# Swaps in an antibody Fv against archaeal adenosylmethionine decarboxylase

Target, adenosylmethionine decarboxylase: MNGQHFILDAVCGTEERAKLDDEKLMQKVLSELPDVIKMNKLAAPFIVRGAEHNPGLTGVAIIETSNIVLHTFTETGKFSLDIFSVRQIDEEKVLEYMREKFNFKILRRNMFERL

Starting Fv, numbered sequentially along its heavy (HC) and light (LC) chains: VH: QVQLVQSGAEVKKPGASVKVSCKASGYTITAYLLSWVRQAPGQGLEWMGVIIGPDYTFYAQKLQGRVTMTTDTSTSTAYMELRSLRSDDTAVYYCARDDGLSLAVWGQGTTVTVSS VL: DIQMTQSPSSLSASVGDRVTITCRASEDIYNYLSWYQQKPGKAPKLLIYAASKLQTGVPSRFSGSGSGTDFTLTISSLQPEDFATYYCQQSYSLDTFGQGTKLEIK

The two are predicted to dock like this:
């Protein structure tokens, strides 16, 4: 089995939009998700605040031969999660983890094979 | 007081278009999602689509290509336009404020009748 | 698409009865399930969200239970104003409604 790319686009419940701007929560998510997908971290997550015109956070987990990217859009309550792994991704465990951190409606999800 | 007030009833011929308005008061219209739901006579509720913020939309698959949902933030009004109308588009059309979990606030409904 | 199937399609009951209506999802939707009441000529009214949480202003005789794929709306003691059509709705993914359950007198 080659690697995979999981894409999740979602919108949080209105009461939870503040979580999408919480840098400590994003750091926690990006520090813990590598364990969920059974990959070794290479560095602490990098988290950057977006421009004033597009408020939100972008965070990257750099993991062995792989990565996790989380973008949040605080004005709309949307987030996009991208996971590239050289291994098979357990989609159900990723969703279970994200549901522990956020209430959200799934807008789109896809799983692609990667070389 | 949160309220959604919709435009009045419309009678259309097959092939025409209809544009229903939904004016929001008591909150900032882009702060919540706004869903559109229709109900044919004697039938159940059918979700049509959602607009998130000013211009991010997702539509029900069967309506893709025929529906457009927009928001005019300056007038606090959302619009749903349905094109290439057919007789089975005869329904009551509702807008509803969507907090991502449920639809707690509904417009009064707009009856659209499509007949030859 | 997540399909929502309600049961029964209709039922008759008397004032004071305990009534249950069920809703089944075609896949696991956790607790992302809402219940609505609709009277003829009126917009739907939210009763229950997150499977079991009572919306503000809704009488406590209404309750919701379930998670995953099987959900139940219960009216503990039916009142005259409760005769209506009831819909479940999932919000786990892009919304879908059940087909409705018509609750009639007698």
């Amino acid at each position: 089995m080659n690697g995979q790319h999981f894409i999740l686009d979602a919108v949080c419940g209105t009461e939870e939009r503040a979580k999408l701007d919480d840098e400590k929560l994003m750091q926690k998510v990006l520090s813990e998700l590598p364990d969920v997908i059974k990959m070794n971290k290479l560095a602490a997550p990098f988290i950057v605040r977006g421009a004033e015109h597009n408020p939100g956070l972008t965070g990257v987990a750099i993991i062995e031969t792989s990565n996790i990217v989380l973008h949040t859009f605080t004005e709309t309550g949307k987030f996009s999660l991208d996971i590239f792994s050289v291994r098979q991704i357990d989609e159900e465990k990723v969703l279970e983890y994200m549901r522990e951190k956020f209430n959200f409606k799934i807008l789109r999800r896809n799983m692609f094979e990667r070389l | 007081q949160v309220q959604l007030v919709q435009s009045g009833a419309e009678v259309k011929k097959p092939g025409a278009s209809v544009k229903v308005s939904c004016k929001a008061s008591g909150y900032t219209i882009t702060a919540y999602l706004l869903s559109w739901v229709r109900q044919a006579p004697g039938q159940g509720l059918e979700w049509m689509g959602v607009i998130i913020g000013p211009d991010y939309t997702f539509y029900a698959q069967k309506l893709q290509g025929r529906v457009t949902m927009t928001t005019d933030t300056s007038t606090s009004t959302a619009y749903m336009e349905l094109r290439s109308l057919r007789s089975d588009d005869t329904a009551v059309y509702y807008c509803a404020r969507d907090d991502g979990l449920s639809l707690a606030v509904w417009g009064q409904g707009t009856t659209v009748t499509v007949s030859s | 698409d997540i399909q929502m199937t309600q049961s029964p399609s209709s039922l008759s009951a008397s004032v004071g009865d305990r009534v249950t209506i069920t809703c089944r999802a075609s896949e696991d939707i956790y607790n992302y399930l809402s219940w609505y009441q609709q009277k003829p000529g009126k917009a739907p009214k939210l009763l229950i969200y997150a499977a079991s949480k009572l919306q503000t202003g809704v009488p406590s005789r209404f309750s919701g239970s379930g998670s995953g794929t099987d959900f139940t709306l219960t009216i503990s003691s039916l009142q005259p104003e409760d005769f209506a059509t009831y819909y479940c709705q999932q919000s786990y993914s892009l919304d879908t409604f059940g087909q409705g359950t018509k609750l009639e007198i007698k």

All structures and outcomes here are computed predictions, with no experimental measurement behind them.

## Trial 1: LC L94P

LC Leu94, in CDR-L3, rests against Leu107 on a target strand. Swapping it for proline is predicted to destabilize the complex greatly relative to the starting design, which remains the reference (the best design so far).

The variant has no reliably modelled binding mode. Proline shortens the side chain, removes the backbone NH and restricts the loop, any of which could spoil the fit.

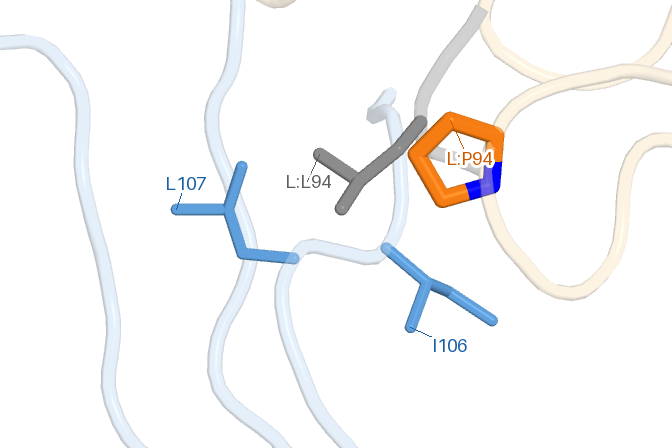
LC L94P, with the old side chain in gray, the new one in orange, and target Ile106 and Leu107 in blue. Here and below, any dashes link polar atoms that lie close in one sampled model; some don't hold up in repeat predictions, and the text doesn't count them.

## Trial 2: HC L33Y

In CDR-H1, HC Leu33 makes a hydrophobic contact with target Val11. With tyrosine here, the design scores far below the reference.

Its placement on the target is uncertain. A plausible reason is that the long, rigid phenol needs more room than the space beside Val11 offers.

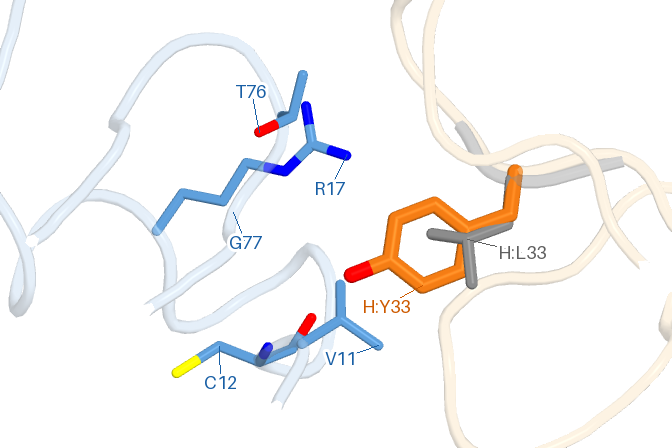
HC L33Y laid onto the reference pose, with target Val11, Cys12, Arg17, Thr76 and Gly77.

## Trial 3: HC Y32S

The neighbouring HC Tyr32 lies against Thr14 in a target loop. The swap to serine is predicted to weaken binding and is dropped.

Ser32 only grazes target Arg17, and HC Asp99 loses a backbone hydrogen bond to Thr14. The ring probably both covers Thr14 and helps hold it in place for CDR-H3.

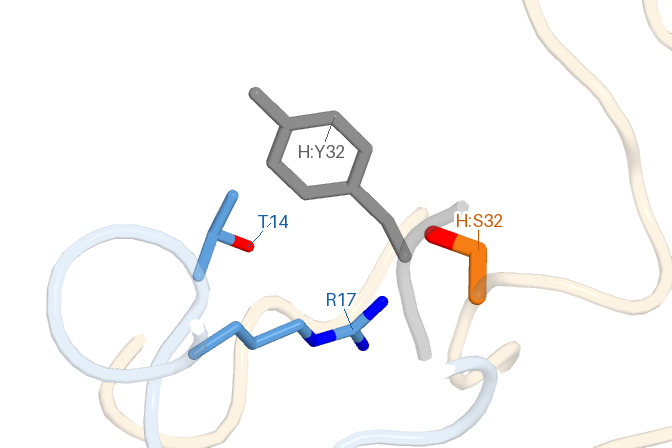
HC Y32S beside target Thr14 and Arg17.

## Trial 4: HC F58D

HC Phe58, in CDR-H2, leans on target Leu107 and Arg108. Aspartate in its place is expected to reduce affinity sharply.

No dependable pose emerges. Although a carboxylate could in principle pair with Arg108, replacing the hydrophobic cover of Leu107 with a charge likely costs much more.

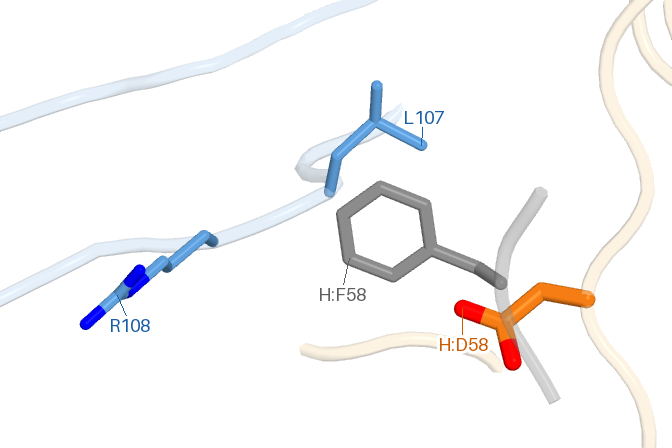
HC F58D with target Leu107 and Arg108.

## Trial 5: HC G53L

HC Gly53, also in CDR-H2, makes only glancing contact with target Thr76. The leucine variant is predicted to bind far more weakly.

Its contacts cannot be assigned with confidence. There may be no room for a side chain, or the loop may need backbone angles that favor glycine.

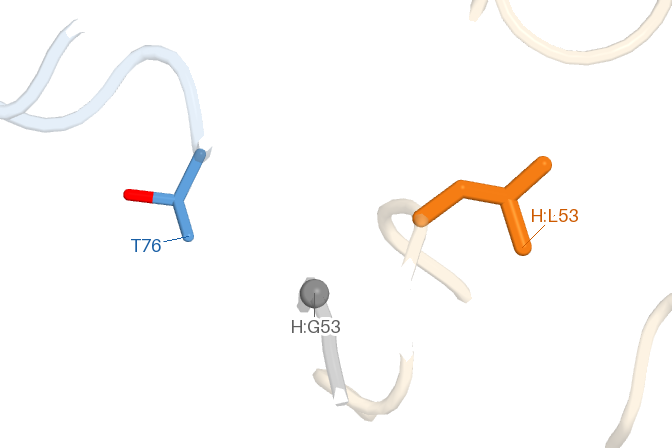
HC G53L near target Thr76.

## Trial 6: HC I52L

HC Ile52 nestles among three target strand residues, Val11, Lys78 and Leu107. Exchanging it for its isomer leucine is predicted to weaken binding severely.

The modelled complex is too uncertain to interpret. Since size and hydrophobicity hardly change, shape is the likely issue: isoleucine branches next to the backbone, and leucine one carbon farther out.

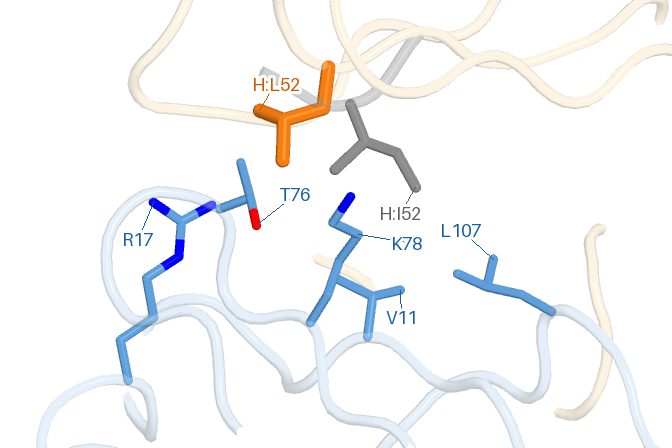
HC I52L superimposed on the reference pose, with target Val11, Arg17, Thr76, Lys78 and Leu107.

## Trial 7: HC D99G

HC Asp99, in CDR-H3, holds target Thr14 through backbone hydrogen bonds. Glycine at this position scores below the reference, which is still the starting design.

Gly99 merely brushes target Gly13 and Thr14, and the hydrogen bonds are gone. Glycine has the backbone groups to make them, so its flexibility probably lets the loop drift out of alignment.

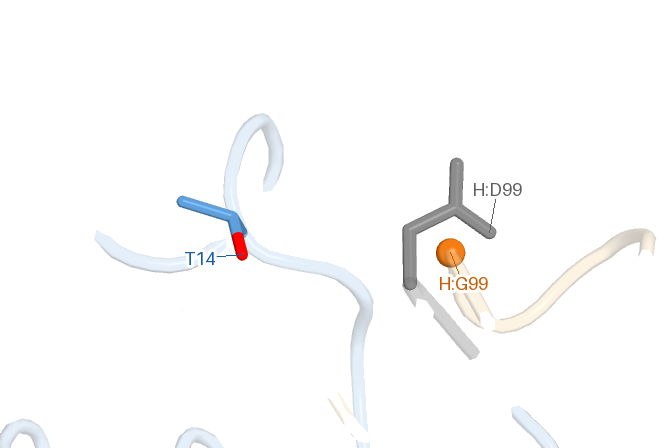
HC D99G next to target Thr14.

## Trial 8: HC F58Y

This swap adds a hydroxyl to HC Phe58, whose ring contacts target Leu107 and Arg108. It is predicted to strengthen binding, and the variant becomes the reference.

Tyr58 stays on Leu107, gives up the Arg108 contact and hydrogen-bonds to target Lys78. Elsewhere, HC Tyr56 gains contact with target Thr76, while HC Asp98 loses its salt bridge to target Lys105. The benefit may come from a better local fit that keeps Leu107 covered; with several contacts shifting, it cannot be assigned to the hydrogen bond alone.

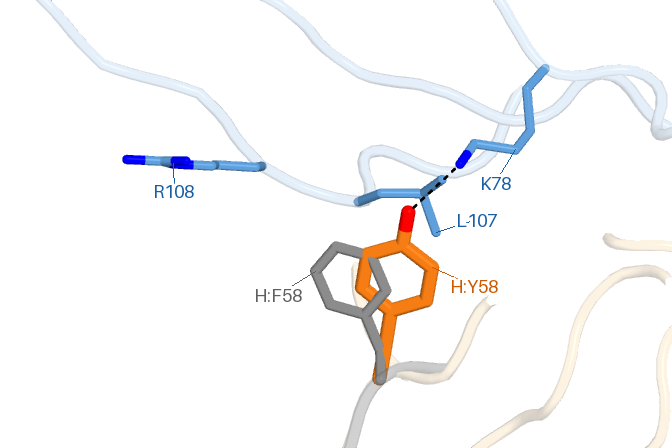
HC F58Y among target Lys78, Leu107 and Arg108.

## Trial 9: HC I52E

Glutamate now replaces HC Ile52, the CDR-H2 residue set against target Val11, Lys78 and Leu107. The swap is predicted to destabilize the complex markedly.

The Fv finds no convincing placement. Burying a carboxylate between hydrophobic residues probably outweighs any attraction to Lys78. Together with the leucine result, this suggests a site that needs both nonpolar character and a particular shape.

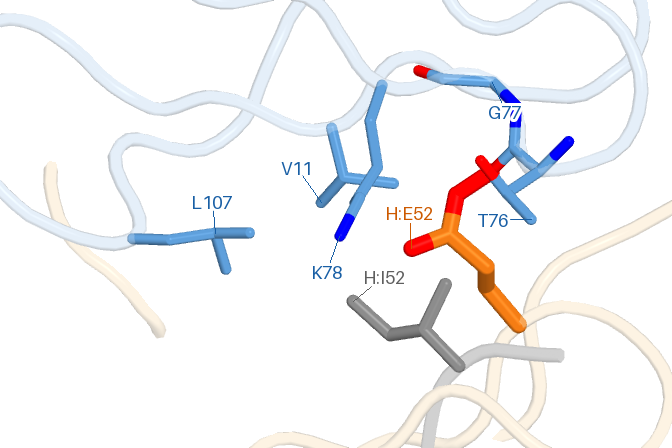
HC I52E with target Val11, Thr76, Gly77, Lys78 and Leu107.

## Trial 10: HC D98Q

In the current reference, HC Asp98 of CDR-H3 is only marginally in contact with target Thr14 and Lys105. The glutamine variant scores far below it.

Gln98 hydrogen-bonds to Lys105, HC Ala31 gains a backbone hydrogen bond to Thr14, and HC Leu101 meets target Phe104. However, HC Asp99 loses its backbone hydrogen bonds with Thr14. The longer, neutral side chain seems to rearrange the loop, giving up an anchor worth more than the new contacts.

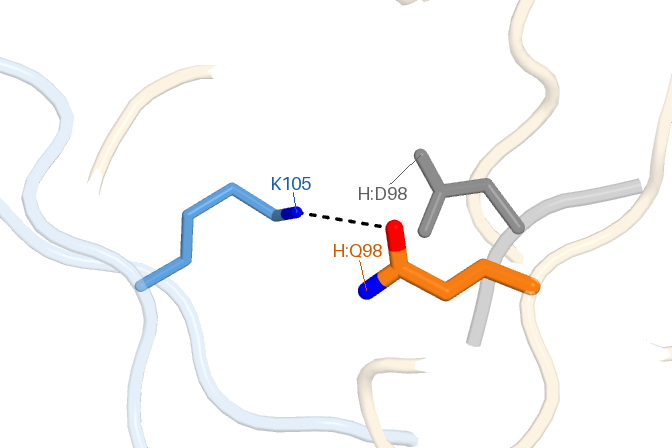
HC D98Q beside target Lys105.

## Trial 11: LC S93A

LC Ser93, in CDR-L3, hydrogen-bonds to the backbone of target Ile106. Removing its hydroxyl with a swap to alanine is expected to enhance affinity. The reference now carries HC F58Y + LC S93A.

Ala93 itself only skims target Lys105 and Ile106, but HC Gly100 gains a backbone hydrogen bond to Lys105. Perhaps the serine's bond does not repay the cost of stripping water from its hydroxyl, and alanine lets the nearby loops settle better.

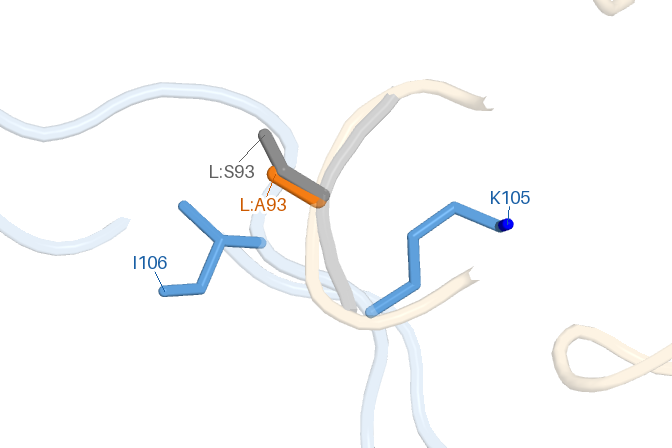
LC S93A alongside target Lys105 and Ile106.

## Trial 12: HC D99Y

This trial puts tyrosine at HC Asp99, whose backbone hydrogen-bonds to target Thr14. The result is predicted to bind much more weakly than the reference.

No trustworthy structure is available to explain this. With both glycine and a bulky ring disfavored, aspartate may be shaping CDR-H3 so that its backbone meets Thr14.

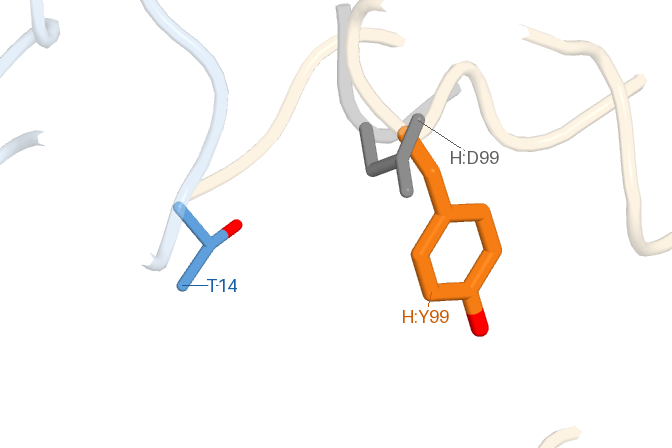
HC D99Y near target Thr14.

## Trial 13: HC G100A

HC Gly100, in CDR-H3, makes a backbone hydrogen bond to target Lys105. Alanine here is predicted to stabilize the complex, so the reference becomes HC F58Y + HC G100A + LC S93A.

Ala100 trades that bond for contact with target Val11. Its methyl group likely fills a small gap at the hydrophobic patch that HC Leu33 and Ile52 also touch, and it may stiffen the loop.

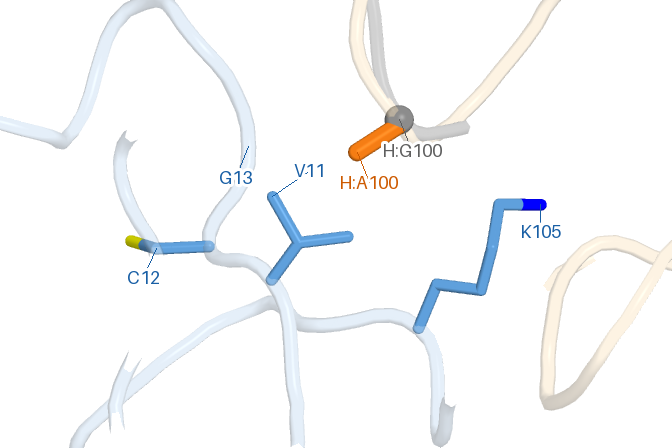
HC G100A with target Val11, Cys12, Gly13 and Lys105.

## Trial 14: HC Y58I

HC Tyr58 covers target Leu107 and hydrogen-bonds to target Lys78. Isoleucine scores about level with the reference, and tyrosine stays.

Ile58 retains the Leu107 contact without the hydrogen bond. HC Tyr56 loses target Thr76, while LC Tyr30 comes to rest on target Arg99. Neither a ring nor the bond to Lys78 appears essential. Hydrophobic cover for Leu107 seems to be the shared requirement, though the contacts do not clearly explain why isoleucine matches tyrosine when phenylalanine falls short.

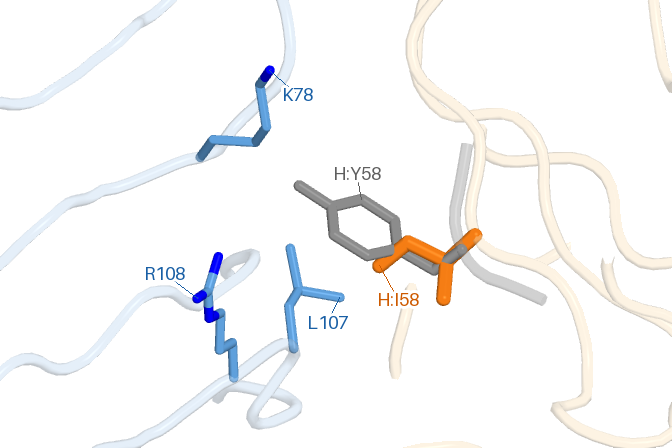
HC Y58I among target Lys78, Leu107 and Arg108.

## Trial 15: LC Y30D

LC Tyr30, in CDR-L1, lightly touches Glu96 and Arg99 on a target helix. Aspartate leaves predicted binding essentially unchanged and is not kept.

Asp30 just reaches Arg99 and forms no salt bridge, while LC Tyr32 gains a hydrogen bond to the backbone of target Phe104. Position 30 is probably exposed enough for water to screen the added charge.

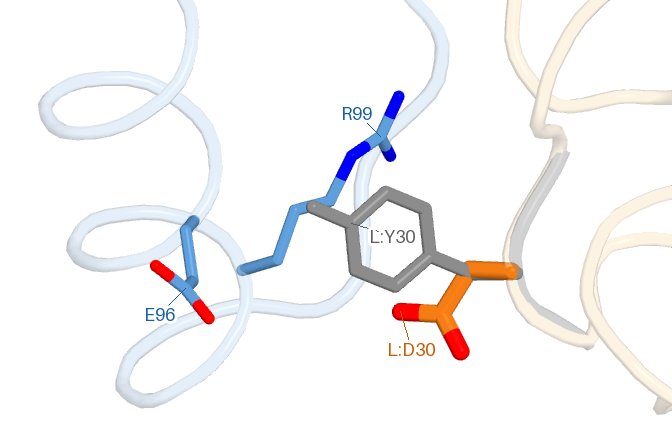
LC Y30D near target Glu96 and Arg99.

## Trial 16: LC Y30P

Proline replaces the same LC Tyr30, with its faint contacts to target Glu96 and Arg99. Affinity is expected to stay about the same, and the reference is retained.

Pro30 makes no persistent contact with the target. Similar outcomes for an aromatic ring, an acid and proline suggest that this position contributes little.

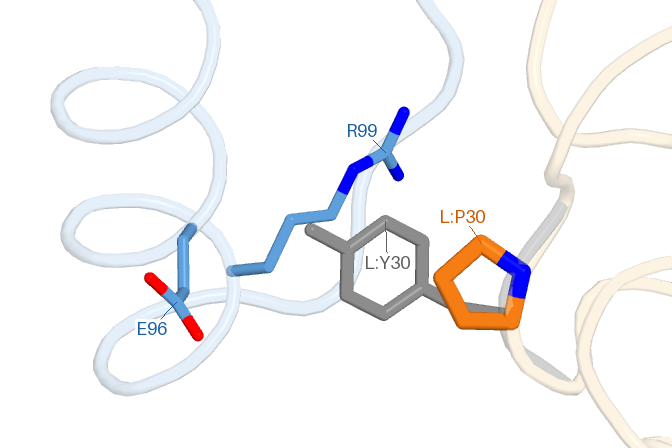
LC Y30P with target Glu96 and Arg99.

## The final design: HC F58Y + HC G100A + LC S93A

The best design overall carries these three swaps and is predicted to bind far more tightly than the starting Fv.

Final sequence: VH: QVQLVQSGAEVKKPGASVKVSCKASGYTITAYLLSWVRQAPGQGLEWMGVIIGPDYTYYAQKLQGRVTMTTDTSTSTAYMELRSLRSDDTAVYYCARDDALSLAVWGQGTTVTVSS VL: DIQMTQSPSSLSASVGDRVTITCRASEDIYNYLSWYQQKPGKAPKLLIYAASKLQTGVPSRFSGSGSGTDFTLTISSLQPEDFATYYCQQSYALDTFGQGTKLEIK

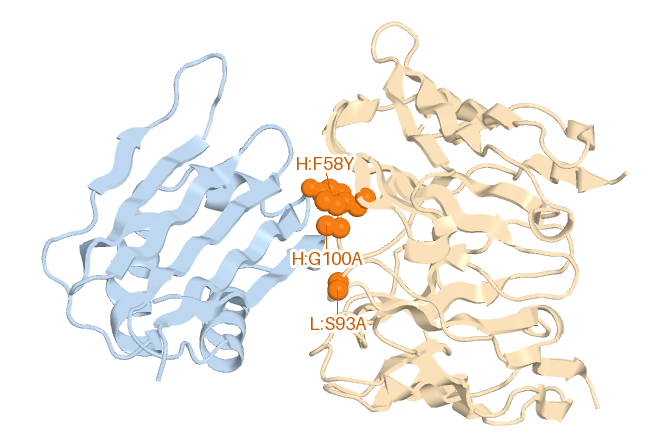
The whole final complex, with the target in pale blue, the Fv in pale orange and the side chains of HC F58Y + HC G100A + LC S93A as orange spheres.

## What this target wants from a binder

The predictions favor closely fitted hydrophobic cover over target Val11 and Leu107: leucine at HC 33 and LC 94, isoleucine at HC 52, alanine at HC 100, and tyrosine or isoleucine at HC 58. Around target Thr14, they favor the ring of HC Tyr32 and aspartates at HC 98 and 99, which appear to position the CDR-H3 backbone for hydrogen bonding.

Along target Ile106, the final model has backbone hydrogen bonds from LC Tyr92 and Leu94, with alanine preferred to serine between them. LC Tyr32 hydrogen-bonds to target Arg99 and Asn103, and LC Glu27 and Asp95 form salt bridges with target Arg109 and Lys105, respectively, although no trial swaps these three LC residues. LC 30 tolerates varied side chains.

The predictions disfavor acids at HC 52 or 58 despite nearby positive charges, bulky replacements at HC 33, 53 or 99, glycine at HC 99, and proline at LC 94. At HC 52, even leucine is best avoided.